# Mutating a minibinder against an HPt domain-containing protein

The target was an HPt domain-containing protein from a Bacteroidota bacterium.

Target sequence: MVVDKKKIDALIEELGENSFFELYNIFLEEVSVVVEGMRNGLMDNNIVAFQGWAHRGKTTAGTFGITNLSKQLDYYAHCKPNKINLEKAQKLVEECEKEFILAIDEINDYIRTNIQKY

Starting binder sequence: MSEGERKKKARQLVLKESLSTFLFLIENDDFKAALEKFLKTGKTDDKAVNVAVKLVKRMKKLLANADELREFLKEEGFSEEQIEYLVGVFKIVA

Folding the sequences together gives this model.
């Protein structure tokens, strides 16, 4: 369980179904861009670019209740550049990709199962 | 709440998220210098500046014009100096 379903419920209640799905579709489009951006930033040794994408990922993960991933991304976004261990950061990017995929599956299943809420 | 108000609220959430990352980036002095060089020349190979450009382009898709950005920033409590800086960046990024 990587998604806090209370956050999903709160978004749908606040925005309504139509606007929630518009927001969710933006999230779906951004996941690969964020992961690719972080990966490329590390490969190019451009730590500021990596941290920019990590910060973006932290924000969007937080919005959809992917709380543990959001905290990890927040740590790396605000960590001093010279304290970033490259091997650990690359491992984070790989785990981030997997966790986003799991989260999408969880959110999709939750939406499908709770259709009358929407 | 009306459907129009709900749609505006969702749009503003995306704006806030993009703005948050842009503000995060400009706190870095090296990034700010690289961004300002890009704003003068129209060219960059800096991946961090490219992040900022993508964020600004996202915001431009959600806003009709610079006046809408100005009003959003006023609602968020930014100073006039901050607003003019951000609006200036918005206008330069194609």
């Amino acid at each position: 369980m990587v998604v806090d379903k209370k956050k999903i419920d709160a978004l749908i209640e606040e925005l309504g179904e139509n606007s929630f799905f518009e927001l969710y579709n933006i999230f779906l489009e951004e996941v690969s861009v964020v992961v690719e951006g972080m990966r490329n930033g590390l490969m190019d040794n451009n730590i500021v670019a990596f941290q920019g994408w990590a910060h973006r990922g932290k924000t969007t993960a937080g919005t959809f209740g992917i709380t543990n991933l959001s905290k990890q991304l927040d740590y790396y976004a605000h960590c001093k550049p010279n304290k970033i261990n490259l091997e650990k950061a690359q491992k984070l990017v790989e785990e981030c990709e997997k966790e986003f995929i799991l989260a999408i599956d969880e959110i999709n299943d939750y939406i499908r199962t709770n259709i009358q809420k929407y | 709440m009306s459907e129009g108000e709900r749609k505006k609220k969702a749009r503003q959430l995306v704006l806030k998220e993009s703005l948050s990352t842009f503000l995060f980036l400009i706190e870095n002095d090296d990034f700010k210098a690289a961004l300002e060089k890009f704003l003068k020349t129209g060219k960059t190979d800096d991946k961090a500046v490219n992040v900022a450009v993508k964020l600004v382009k996202r915001m431009k898709k959600l806003l009709a014009n610079a006046d809408e950005l100005r009003e959003f920033l006023k609602e968020e409590g930014f100073s006039e100096e901050q607003i003019e800086y951000l609006v200036g960046v918005f206008k330069i990024v194609a």

All structures and binding outcomes here are computed predictions, and none was measured in an assay.

## Trial 1: E17->T

E17, in the binder's first helix, formed a salt bridge with target R56, lay against T59 and hydrogen-bonded to T63. The prediction was that E17->T greatly weakened binding. The variant could not be placed on the target reliably. Threonine is short and uncharged, so it probably could not replace a carboxylate that both paired with an arginine and accepted a hydrogen bond.

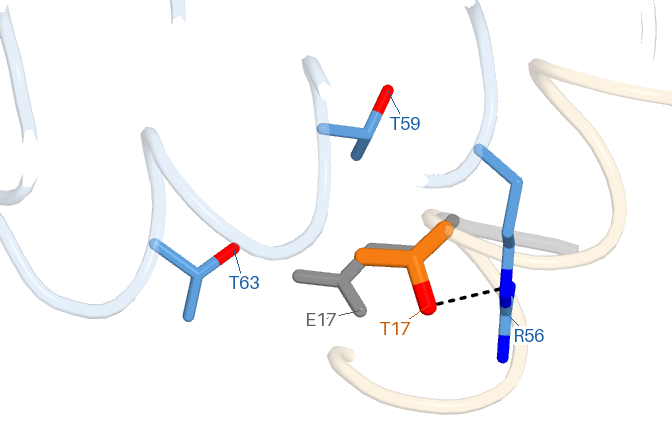
E17->T beside target R56, T59 and T63, with the old side chain gray, the new one orange and target residues blue. Only one of the repeated predictions is pictured each time, with dashes for its possible hydrogen bonds; the description keeps to bonds found in a majority of the models.

## Trial 2: L55->Y

L55, in the binder's third helix, only grazed target R56. Carrying L55->Y, the modelled complex appeared less stable than the running best, still the starting design. The tyrosine hydrogen-bonded to target E30 and touched W53 and R56. However, binder T21 lost packing against target G52 and H55, and binder R6 lost its hydrogen bond to the target's E14 backbone. The larger ring may have made its contacts by displacing the first helix.

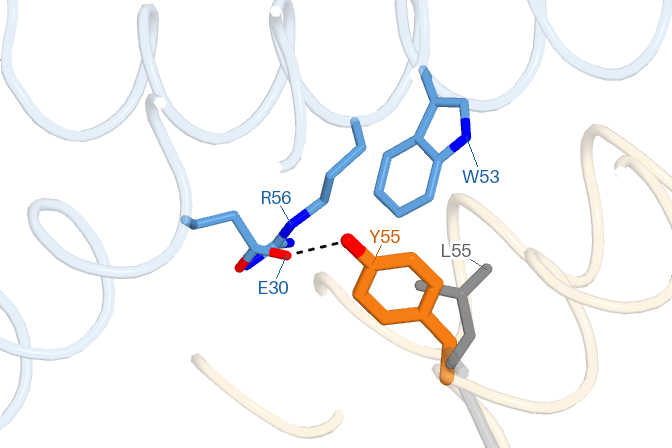
L55->Y with target E30, W53 and R56.

## Trial 3: S20->L

Binder S20, in the first helix, made slight contact with target H55. Predicted affinity following S20->L turned out far lower. No dependable binding arrangement emerged. A residue with little contact may still have little room, and leucine was perhaps too bulky here.

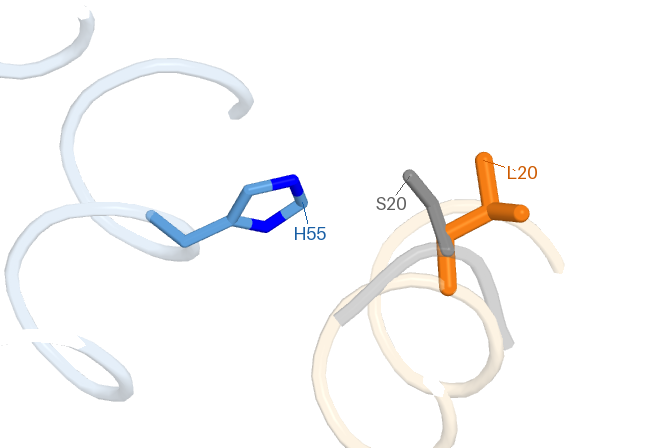
S20->L next to target H55.

## Trial 4: V14->I

Binder V14, also in the first helix, brushed target L23 and I26. Against the target, the V14->I variant was predicted to perform far worse than the running best. Isoleucine rested more fully on both residues, but binder T21 and R6 lost the same contacts as in trial 2. Even one extra carbon may have shifted the helix, although these losses hardly explain so large a drop.

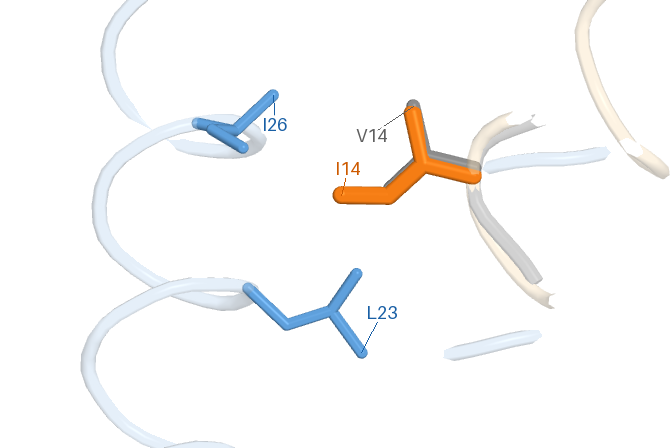
V14->I with target L23 and I26.

## Trial 5: S18->P and A48->R

In the binder's first helix, S18 lightly touched target R56, and in its third, A48 sat against target V48 and A49. The pair of mutations was expected to weaken binding sharply. The binder's position became uncertain. Proline within a helix removes a backbone hydrogen bond, and arginine is large and charged for a snug nonpolar site, so either could have been responsible.

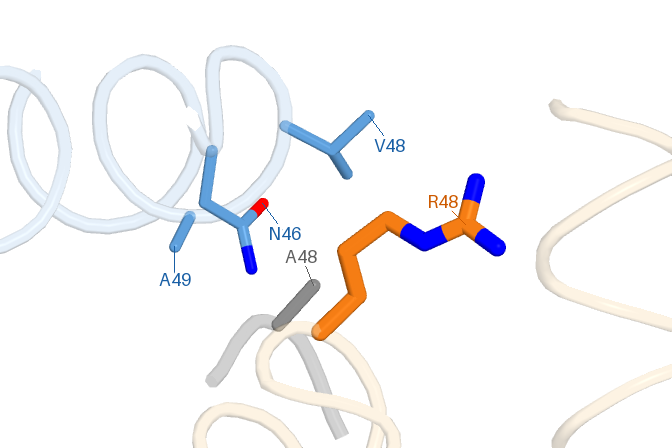
A48->R, with the variant laid onto the earlier pose, near target N46, V48 and A49.

## Trial 6: S18->L and K47->P

Binder S18 had only its light contact with target R56, while binder K47, at the start of the third helix, formed a salt bridge with target D44. With S18->L and K47->P, the computed complex appeared far more stable, and this variant became the running best.

L18 lay against target R56, whereas P47 gave up the salt bridge and merely skimmed target N46. Binder V14 settled onto target I26, and the backbone of binder K7 hydrogen-bonded to target S19, though binder T21 lost its packing with target G52. Leucine can cover the nonpolar stem of an arginine, and proline is often comfortable in a helix's first turn. Both may have helped, but neither was tested alone.

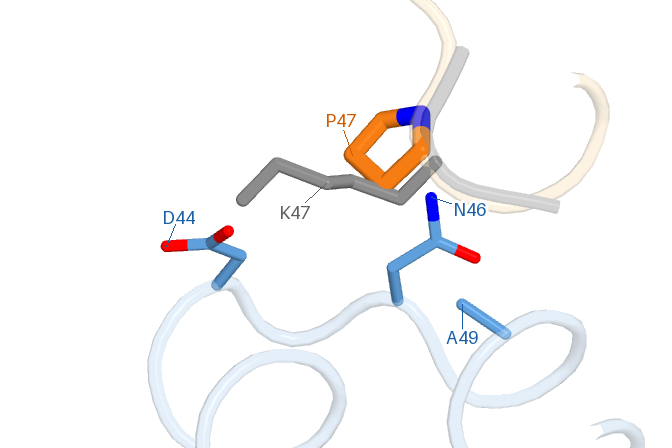
K47->P near target D44, N46 and A49.

## Trial 7: R11->P and L25->M

Both positions lay in the binder's first helix, where R11 formed a salt bridge with target E22 and L25 rested on target G52. Predicted affinity after these mutations fell steeply. The binder docked differently, with M25 on target L23 and I26 and P11 making no consistent contact. The proline was the likelier cause, since it removed a charge pair and could distort the helix.

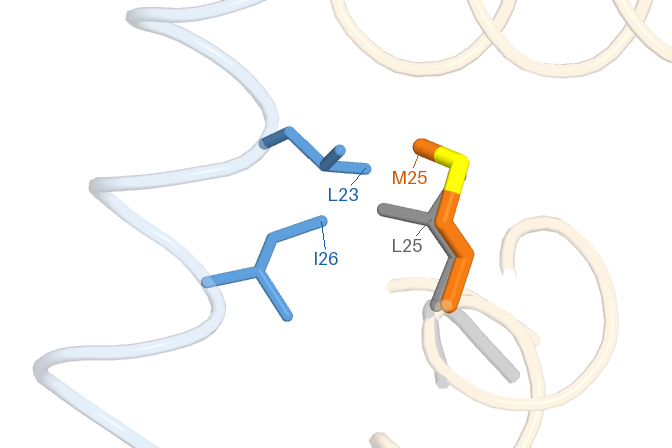
L25->M, with the old binder laid onto the new pose, beside target L23 and I26.

## Trial 8: S20->L and P47->Y

Binder S20 grazed target H55 and T59, and binder P47 grazed target N46. The double variant performed far worse than the running best in the prediction. Y47 reached target N40 and A49, while L20 only brushed H55. Since S20->L had also fared badly alone, leucine may account for the result, leaving the tyrosine's effect unknown.

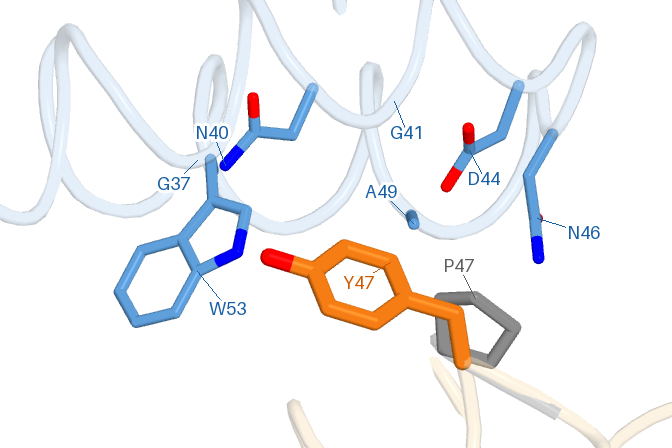
P47->Y among target residues including N40, D44, N46 and A49.

## Trial 9: L25->M and F31->Y

Binder L25 lay on target G52, and F31, in the binder's second helix, lay on target V48. These mutations were predicted to leave binding about unchanged, and they were not kept. M25 touched both V48 and G52, Y31 preserved the V48 contact, and binder R6 lost its hydrogen bond to the target's E13 backbone. Both replacements retained much of the original size and nonpolar surface, which probably suited this patch. The result also strengthened the case against the proline in trial 7.

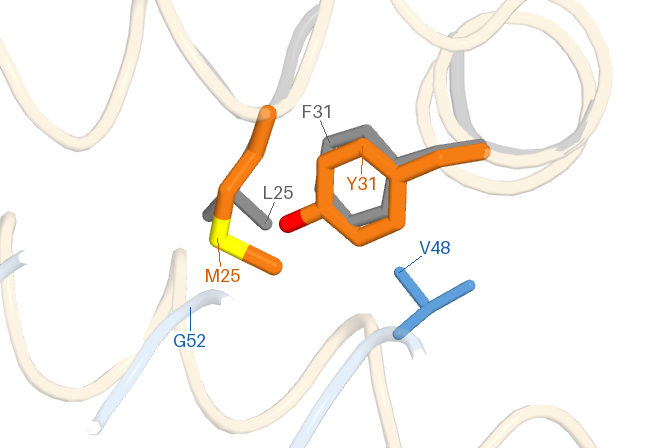
L25->M and F31->Y with target V48 and G52.

## Trial 10: K9->N and L62->I

K9, in the binder's first helix, lay along target E14 and L15 and formed a salt bridge with E14. L62, in its third helix, just reached target I26. Carrying both mutations, the modelled complex appeared about as stable as the running best, which stayed in place. N9 only grazed L15, and I62 had no lasting contact. The salt bridge therefore seemed dispensable, at least in this combination.

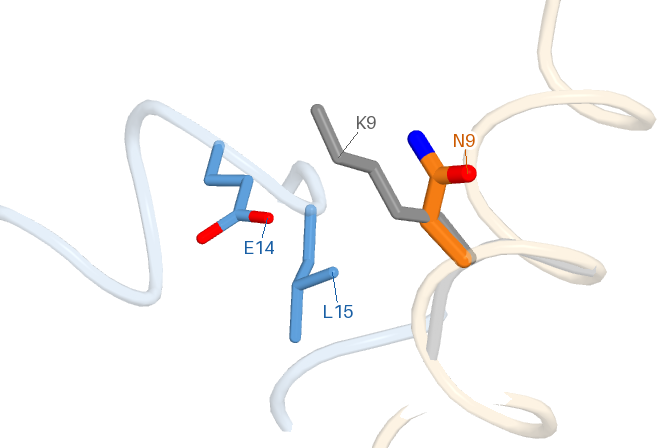
K9->N beside target E14 and L15.

## Trial 11: L19->G

L19, in the binder's first helix, had no consistent contact with the target. Predicted affinity following L19->G turned out higher, and the variant became the running best. Glycine made no steady contact either, but binder F24 gained packing against target G52 as binder L25 lost it, and binder L55 closed onto target R56. Glycine usually destabilizes helices, and the contacts do not clearly explain the gain. Removing the side chain may have let the helices settle slightly differently.

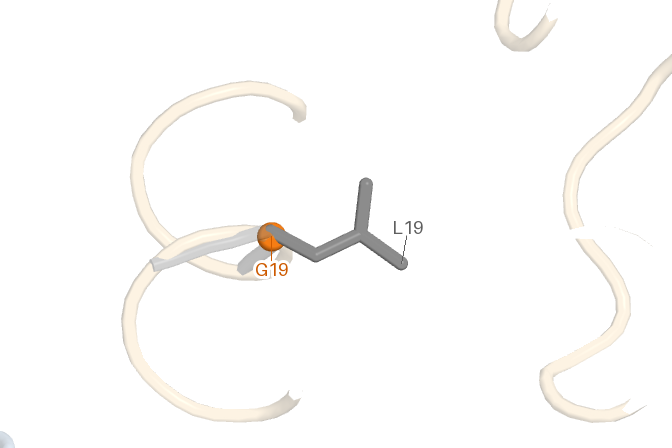
L19->G, with no target residue close enough to be drawn.

## Trial 12: L25->Y and V51->E

Binder L25 now only brushed target V48 and G52, while V51, in the binder's third helix, nestled against target A49, G52 and W53. The variant was predicted to perform far worse than the running best. It had no reliable placement on the target. Burying glutamate against that nonpolar surface would be costly, although crowding by the tyrosine could also have contributed.

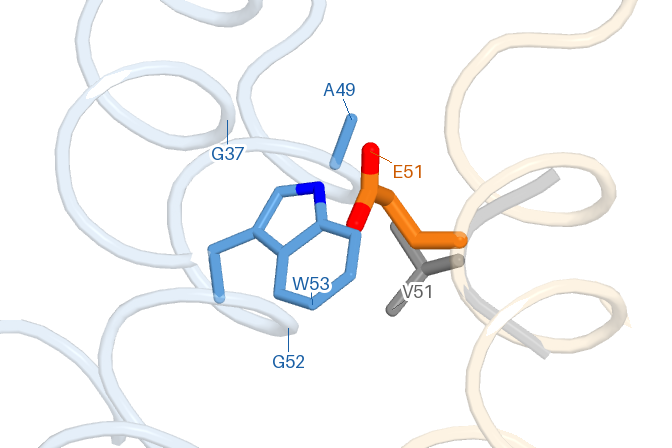
V51->E, with the variant laid onto the earlier pose, near target G37, A49, G52 and W53.

## Trial 13: L13->E and T21->I

In the binder's first helix, L13 contacted target L23 and T63, while T21 hydrogen-bonded to target H55 and leaned on H55 and R56. The calculation suggested that these mutations weakened binding severely. The binder moved to another pose, with I21 on target L11 and L23 and E13 lacking a steady partner. One mutation charged a nonpolar contact and the other removed a hydrogen-bonding hydroxyl, so either might have undone the original fit.

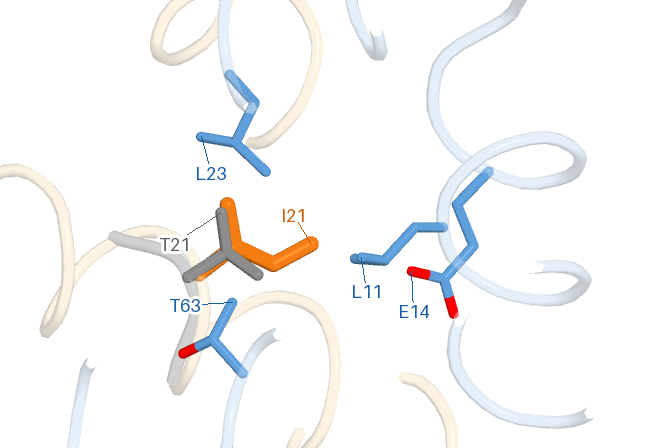
T21->I, with the old binder laid onto the new pose, near target L11, E14, L23 and T63.

## Trial 14: E17->A

Binder E17 still held target R56, T59 and T63. With E17->A, the computed complex appeared less stable than the running best. Alanine scarcely reached R56 and T59, and packing was lost between binder L13 and target L23 and between binder T21 and target R56. As with threonine, the missing carboxylate was the likely cost. Alanine's greater helix preference might explain its milder penalty, though the two were tested in different designs.

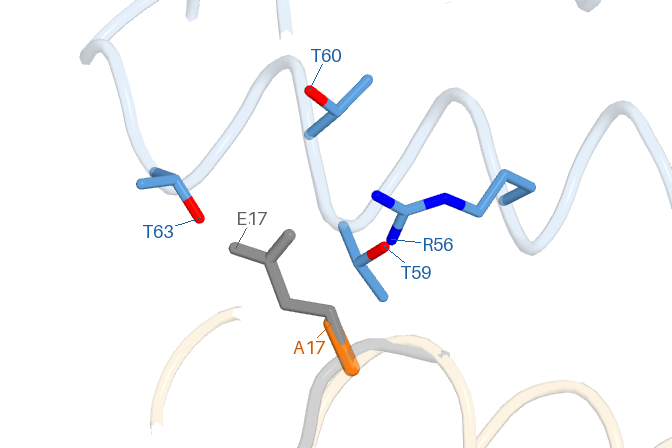
E17->A with target R56, T59, T60 and T63.

## Trial 15: E17->K and F31->Y

These mutations replaced binder E17, the partner of target R56, T59 and T63, and binder F31, which covered target V48. Predicted affinity turned out far lower. In a changed pose, K17 touched target L11 and hydrogen-bonded to the T63 backbone, while Y31 lay on target I26. F31->Y had been tolerated in trial 9, so the likelier cause was lysine, whose positive charge would repel target R56.

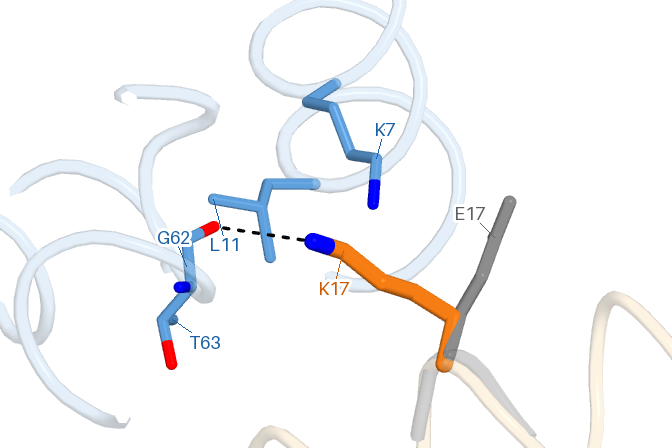
E17->K, with the old binder laid onto the new pose, near target K7, L11, G62 and T63.

## Trial 16: A10->L

A10, in the binder's first helix, sat against target L15. The A10->L variant performed far worse than the running best in the modelling. The binder was repositioned, and L10 had no stable contact. Alanine probably allowed a close approach that left no room for leucine.

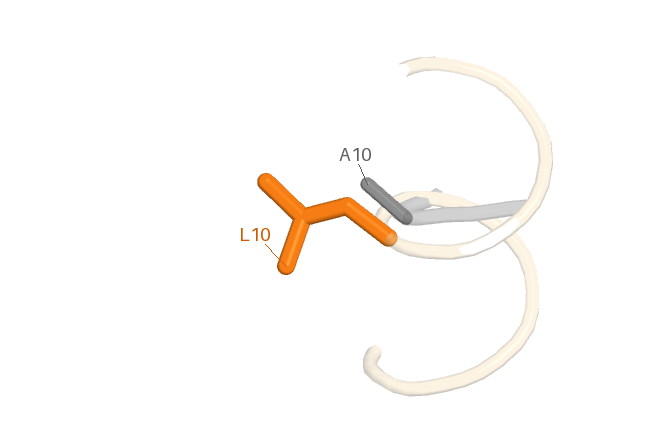
A10->L, with the old binder laid onto the new pose and no target residue close enough to be drawn.

## Trial 17: K9->E

Binder K9 lay along target L15 and paired with target E14. The prediction was that K9->E weakened binding greatly. The pose changed, leaving E9 without a regular partner. Because neutral asparagine had been tolerated in trial 10, repulsion from target E14 was a better explanation than loss of the salt bridge alone.

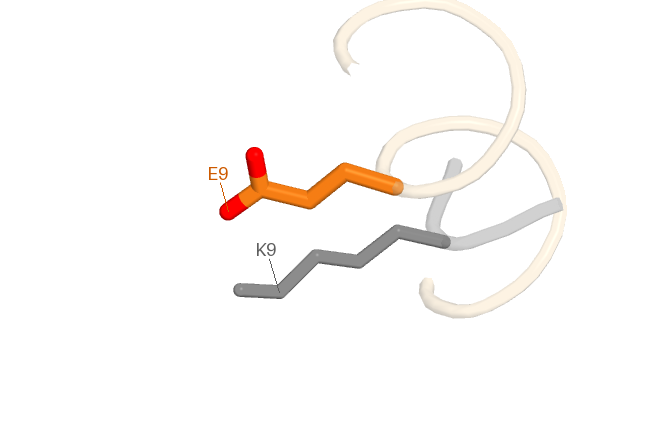
K9->E, with the old binder laid onto the new pose and no target residue near enough to show.

## The final design

The best design overall came from trial 11 and carried S18->L, L19->G and K47->P. It was predicted to bind far better than the starting design, with a confidently modelled interface.

Final binder sequence: MSEGERKKKARQLVLKELGSTFLFLIENDDFKAALEKFLKTGKTDDPAVNVAVKLVKRMKKLLANADELREFLKEEGFSEEQIEYLVGVFKIVA

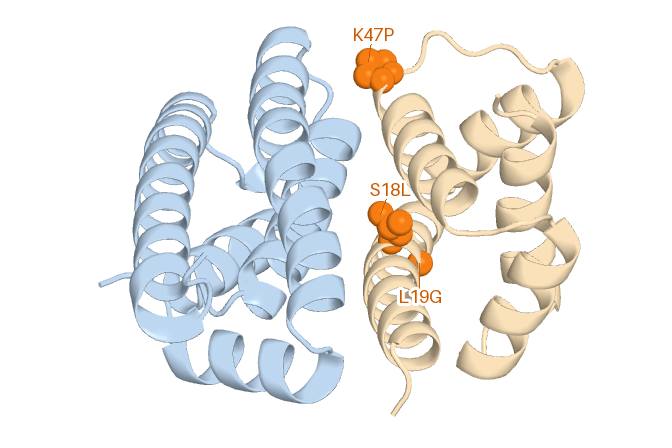
The whole final complex, with the target pale blue, the binder pale orange and side chains that differ from the start as orange spheres.

## What this target wants from a binder

The predictions favored an interface carried mainly by the binder's first and third helices. At its center, binder E17 engaged target R56 and T63, and every variant that replaced this glutamate fared worse. Binder L18, T21 and L55 also surrounded target R56, with T21 hydrogen-bonding to target H55.

Nonpolar contacts flanked this center. Binder A10, L13 and V14 met target L15, L23 and I26, and binder F24 spread across target Q51, G52, H55, A77 and H78. Binder F31, A48 and V51 covered the patch formed by target V48, A49, G52 and W53. At the edges, binder K9 and R58 complemented target E14, E29 and E30, though binder position 9 also appeared to accept a neutral residue.

The predictions favored keeping binder positions 10 and 20 small, valine at 14, leucine at 55 and glycine at 19, along with L18 and P47 as a pair. They argued against a negative charge at binder position 9 and, less certainly because those mutations came in pairs, against a positive charge at 17, charges at 13, 48 or 51, and proline within the first helix. Added bulk was favored only when the surrounding fit survived it.